Engineer: This site asks a binder to cover a stretch of hydrophobic helical surface while accommodating the arginines and acidic side chains around it. The target is a Tfx family DNA-binding protein from Candidatus Hadarchaeia.

Target sequence: MPKDTFLTDMQVKILELRARGLTQSQIADQLKTSRANICIIERRARENLAKAERTVKFAAKLRAPAIIELKPGDDIMDAPKMIFEAADGAKIKVNLSTPEIIAKIKESSGNRLQGRSVRERIELVLTRDGGLLVY

Starting minibinder, 64 residues: MSISEFKRRLEKAMEKLEALEKEEESESSSSSSESSEEKKLFEKLLKEAAKPLEKIRKVLDKAA

Predicted starting complex, target first:
């Protein structure tokens, strides 16, 4: 078992076979184990991805020059102004244009929007080199 | 669960990790790169997240 990873070799193998199109039942047959065992291992792989996601998010916010919140009811067309204002306050040059900011929000959080309106909270994390991370 | 959704979440996490690694490289070339416990924790967190994410990405790319 890997000592310093979030995923075991078995979890990685099962993900590979799933990505190739095998069902849990087919994987269980091939590895000579139960479907229930494959399901448990696959669930653990998903939990380990979630842990890695939380680790990256914590790191991003630990040193963020600014964090901008879009609340339910906000218009995403206002987000670039909010970002540029926060960046000015933090003396950071934003490396994204207005259209690029909007595109990034839509790509990352489209399921939390209704048209231009924010339906569910979105966090925008400014990086020190002027990038934007969307949570 | 959809493997497509798992792959998409992985790619988003990798993108964020790479952005933070780029930020860290930029700072290490400046005199302010000697910050204390926070920098050490930040670097440790990036390393801990990178290993499993890269391992999964390589496997899923091979399978595609």
């Amino acid at each position: 078992m890997p000592k310093d990873t979030f995923l075991t070799d078995m979890q990685v193998k099962i993900l590979e076979l799933r990505a190739r199109g095998l069902t849990q039942s087919q994987i269980a047959d091939q590895l000579k184990t139960s479907r229930a065992n494959i399901c448990i291992i696959e669930r653990r792989a998903r939990e380990n991805l979630a842990k890695a996601e939380r680790t990256v998010k914590f790191a991003a916010k630990l040193r963020a020059p600014a964090i901008i919140e879009l609340k339910p009811g906000d218009d995403i067309m206002d987000a670039p102004k909010m970002i540029f204002e926060a960046a000015d306050g933090a003396k950071i040059k934003v490396n994204l244009s207005t259209p690029e900011i909007i595109a990034k929000i839509k790509e990352s959080s489209g399921n939390r929007l209704q048209g231009r309106s924010v339906r569910e909270r979105i966090e925008l994390v400014l990086t020190r080199d002027g990038g934007l991370l969307v949570y | 669960m959809s493997i497509s959704e798992f792959k998409r979440r992985l790619e988003k996490a990798m993108e964020k990790l790479e952005a933070l690694e780029k930020e860290e490289e930029s700072e290490s070339s400046s005199s302010s790169s000697e910050s204390s416990e926070e920098k050490k924790l930040f670097e440790k967190l990036l390393k801990e997240a990178a290993k499993p994410l890269e391992k999964i990405r390589k496997v899923l790319d091979k399978a595609a």

Analyst: None of these binders has been made or assayed; their structures and binding effects are all predictions. The binder lays two helices against the site. The first presents F6, L17 and L20, and the second L41, F42 and L45.

Engineer: What does R9→K + L41→N do to the binder?

Analyst: It is predicted to bind far worse than the starting design, our incumbent. R9 pairs with target E53 and lies against target L49, while L41 covers target L62. The mutant has no reliable placement, so its contacts are unknown and neither substitution can be singled out.

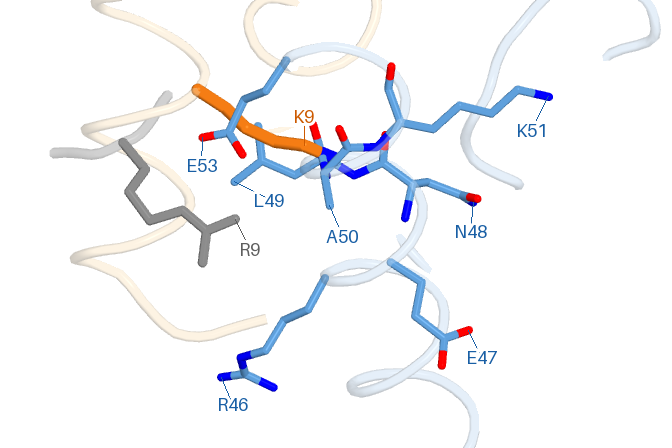
R9→K overlaid on the earlier pose near target L49 and E53, with the old side chain gray, the new one orange and target residues blue. Throughout, dashed lines are the polar contacts of just the one model drawn; some don't hold up in repeat predictions, and the text doesn't count them.

Engineer: And A13→G + L41→K?

Analyst: A large predicted loss, with no dependable pose. A13 only grazes target E53 and V56, but glycine may loosen the first helix, and lysine brings a charge to the position that meets target L62. Either could be responsible.

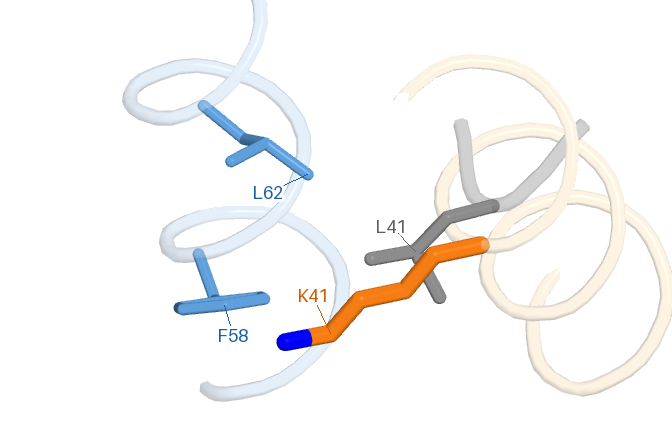
L41→K beside target F58 and L62.

Engineer: What about A49→T in the second helix?

Analyst: That is expected to be a weaker binder. Alanine rests on target T55, whereas threonine meets the target's F6 instead, and binder E38 loses contact with target R63. The branched side chain may shift how this helix sits.

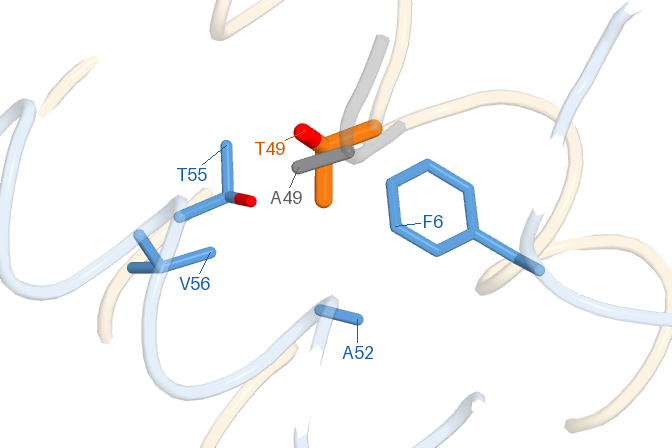
A49→T with target F6, A52, T55 and V56.

Engineer: How does K12→A fare?

Analyst: Predicted binding is about the same, so the incumbent stays. Lysine only brushes target E107 and S108 in this design, and alanine makes no lasting contact, so little appears to be given up.

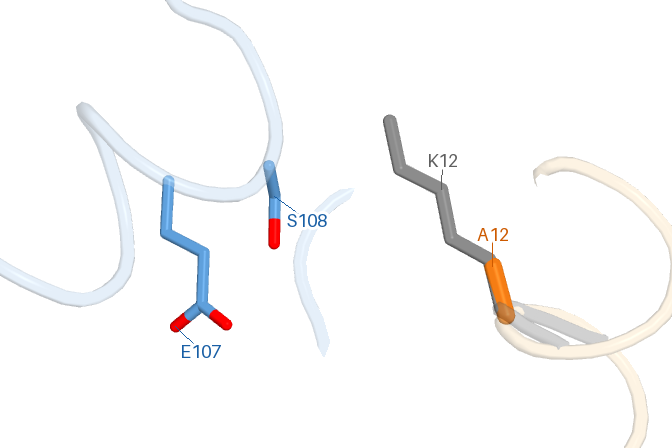
K12→A near target E107 and S108.

Engineer: What happens with L20→A?

Analyst: It is predicted to destabilize the complex severely. Leucine nestles against target A59, A60 and L133, and the mutant cannot be placed with confidence. A methyl group is probably too short to fill that hydrophobic patch.

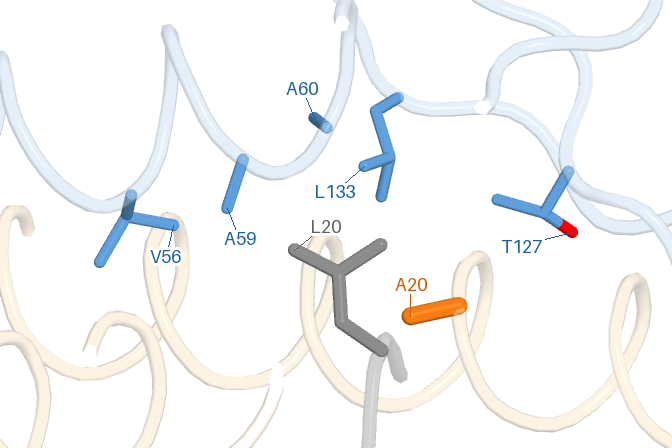
L20→A overlaid on the earlier pose, with target A59, A60 and L133.

Engineer: And L46→Y + A49→E?

Analyst: The pair is predicted to bind much more weakly, and its pose is uncertain. L46 skims target A59, and A49 sits on target T55. Both replacements are larger and one is charged, so crowding or charge burial is plausible, though their effects cannot be separated.

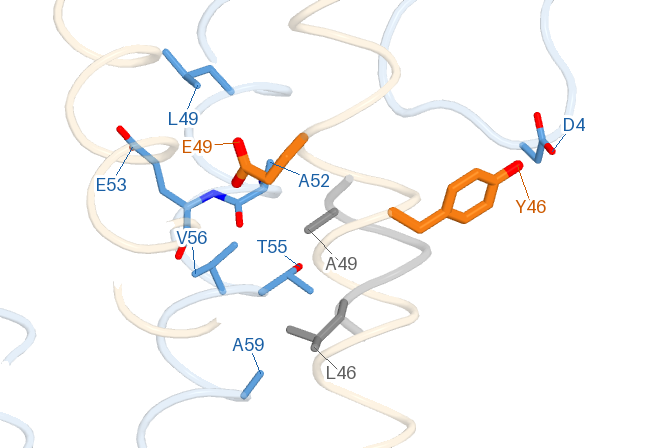
L46→Y + A49→E overlaid on the earlier pose, near target T55, V56 and A59.

Engineer: What does E15→D do?

Analyst: It leaves predicted binding essentially unchanged and is not kept. Neither acid holds a steady contact with the target, which probably explains why length matters little.

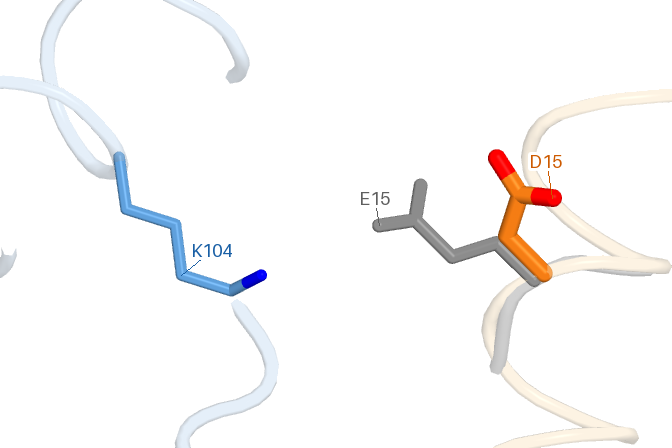
E15→D with target K104.

Engineer: How about I3→M + E23→V?

Analyst: This mutant is predicted to bind more tightly and becomes the incumbent, so both substitutions carry forward. Methionine keeps isoleucine's contacts with target R18 and A19. Where E23 touched target R128 and hydrogen-bonded to its backbone, valine lies against target D129. Elsewhere, binder V59 gains target L15, and binder E24 loses its salt bridge to target R63. These mixed changes do not clearly explain the result, and neither substitution can take the credit alone.

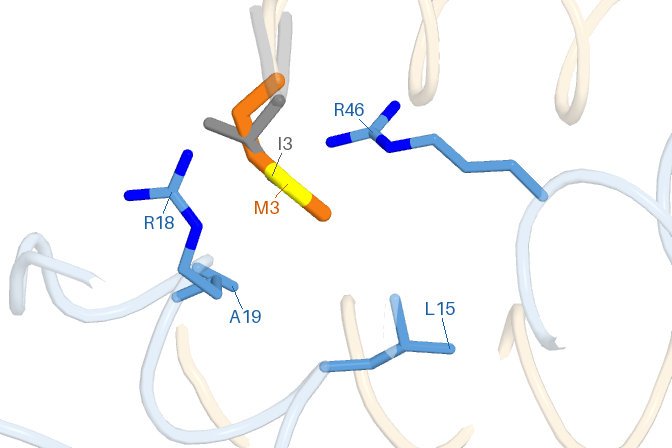
I3→M among target L15, R18, A19 and R46.

Engineer: And S32→E in the binder's loop?

Analyst: No appreciable change is predicted, and serine stays. Neither residue engages the target steadily, so the added charge presumably faces solvent.

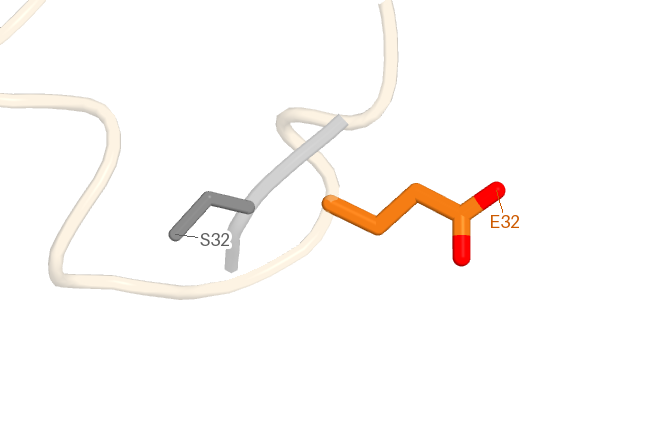
S32→E with the old binder overlaid on the new pose and no target residue near enough to draw.

Engineer: What about K16→L?

Analyst: It is expected to be a far weaker binder, with no trustworthy pose. Lysine runs along target L133 and Y135 and hydrogen-bonds to the backbone of target V134. Leucine offers hydrocarbon but lacks the reach and the donor, which may both matter at this strand.

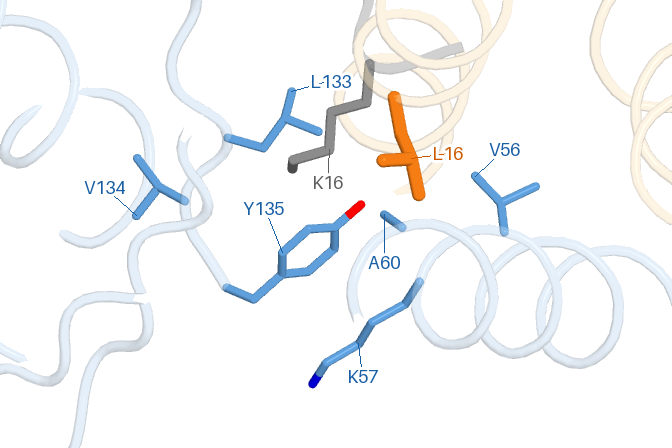
K16→L beside target L133, V134 and Y135.

Engineer: How does L20→Y + E38→D compare?

Analyst: It is predicted to bind much worse. Tyrosine retains target A59, A60 and L133, adds V56 and hydrogen-bonds to the A60 backbone. Aspartate loses E38's faint touch on target L62 and R63. Other contacts appear, including binder E24's salt bridge to target R63, but binder V23, L41 and L45 lose target D129, L62 and T55, respectively. The ring may push the binder out of position, although E38→D could also contribute.

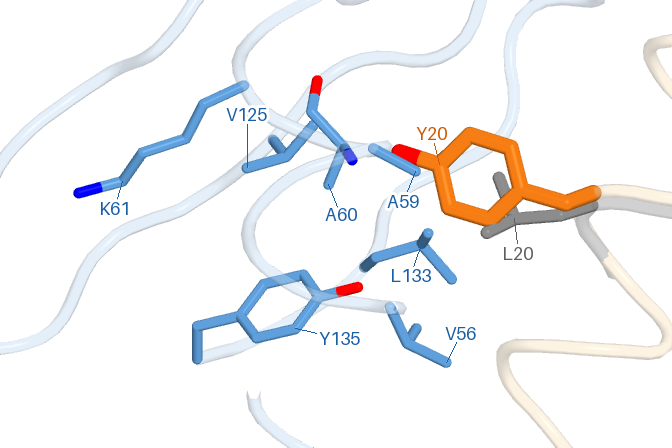
L20→Y among target V56, A59, A60 and L133.

Engineer: And K39→M?

Analyst: The predicted loss is large. K39 makes only glancing contact with target R63, and the mutant has no reliable pose, so the contacts do not explain it.

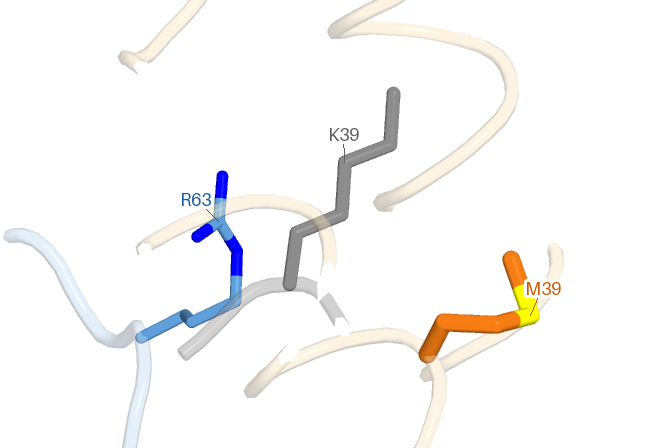
K39→M overlaid on the earlier pose beside target R63.

Engineer: What does L17→K + K39→R do?

Analyst: It is predicted to destabilize the complex greatly, leaving its placement unresolved. L17 covers target V56, where burying a lysine could be costly. Arginine preserves the charge near target R63, but position 39 has already proved sensitive, so either substitution may matter.

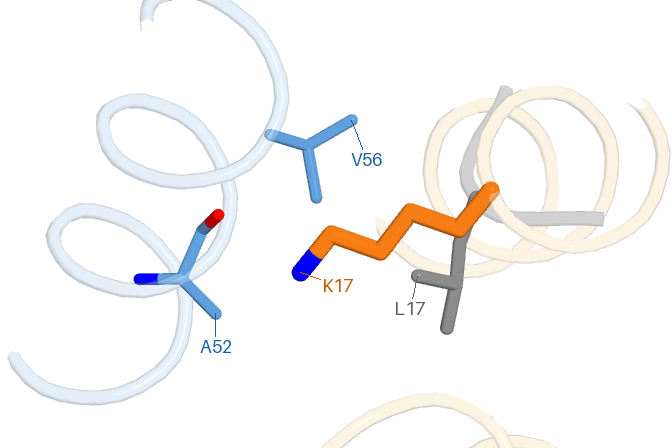
L17→K overlaid on the earlier pose near target A52 and V56.

Engineer: How about F6→P + K12→I in the binder?

Analyst: That mutant is predicted to bind more weakly. Phenylalanine spans target L15, R46 and L49, while proline reaches only L15 and may distort the helix. Isoleucine drops the salt bridge that K12 makes with target E107 in this incumbent. Binder M1 and V59 also lose packing against target R46 and L15, though binder K55 gains target T8. The blame cannot be divided between the two.

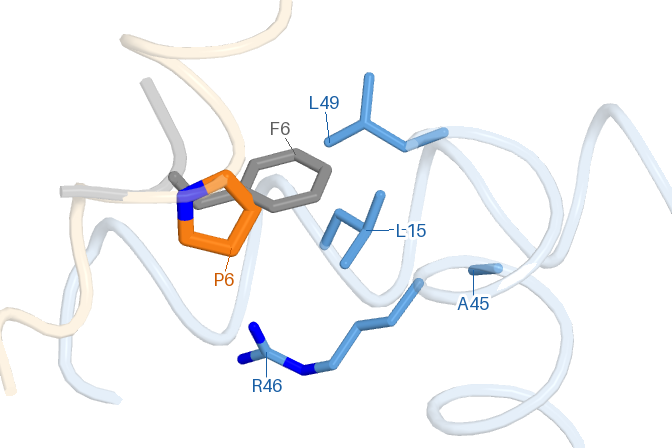
F6→P with target L15, R46 and L49.

Engineer: And K16→M + A49→L?

Analyst: It is expected to be a much weaker binder, and no clear pose emerges. Methionine cannot reproduce lysine's hydrogen bond to target V134, and leucine may crowd target T55 where alanine fits. Both readings agree with earlier mutants, but this pair isolates neither.

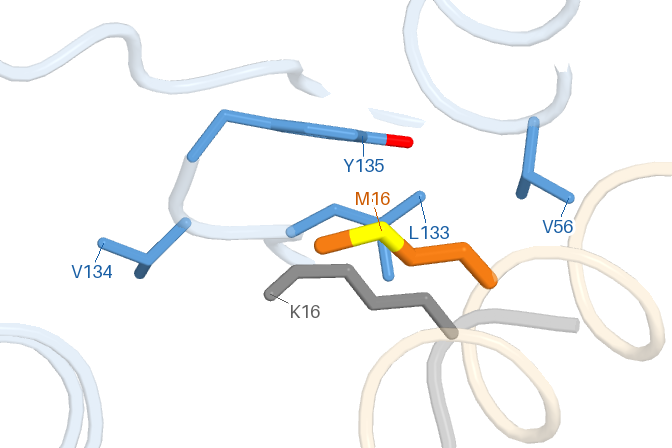
K16→M near target V56, L133, V134 and Y135.

Engineer: What happens with V59→A?

Analyst: It brings a predicted gain and becomes the incumbent. Valine touches target V12, L15 and E16. Alanine keeps only V12, while binder A63 gains contact with target E16. A smaller side chain may let the end of the helix settle closer.

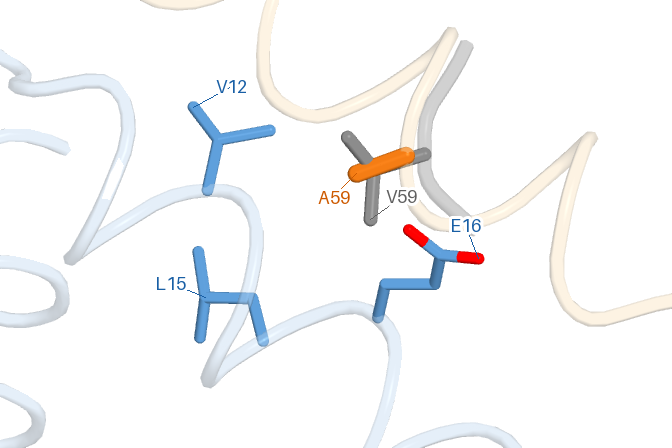
V59→A beside target V12, L15 and E16.

Engineer: Which design comes out best overall?

Analyst: The one carrying I3→M + E23→V + V59→A, which is predicted to bind better than the start and has a confidently modelled interface.

Its sequence: MSMSEFKRRLEKAMEKLEALEKVEESESSSSSSESSEEKKLFEKLLKEAAKPLEKIRKALDKAA

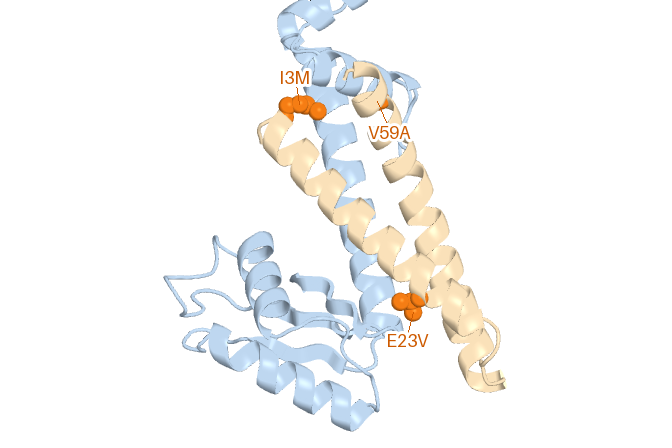
The whole final complex, with the target pale blue, the binder pale orange and the side chains from I3→M + E23→V + V59→A as orange spheres.

Engineer: What does this target want from a binder?

Analyst: The predictions favor a closely fitted hydrophobic face. Binder F6 covers target L15 and L49, L17 meets target V56, and L20 fills the patch at target A59, A60 and L133. Binder L41, F42 and L45 line the target helix from T55 to R63. Single substitutions give the clearest support to leucine at binder position 20, to lysine at 16, which reaches the target's strand backbone, and to lysine at 39, for unclear reasons. Around this face, binder R9, E27 and K55 pair with opposite charges, though their individual worth is not established.

Small side chains are favored at binder positions 49 and 59, and M3 with V23 is supported only as a pair. Positions 15 and 32 tolerate the changes tried, as does 12 with alanine in the starting design. With less certainty, since the evidence comes from paired substitutions, the predictions argue against polar residues at 17 and 41, a bulky ring at 20, and glycine or proline in the first helix. They favor a side chain that suits the seating of the whole binder, even when a larger one would touch more of the target.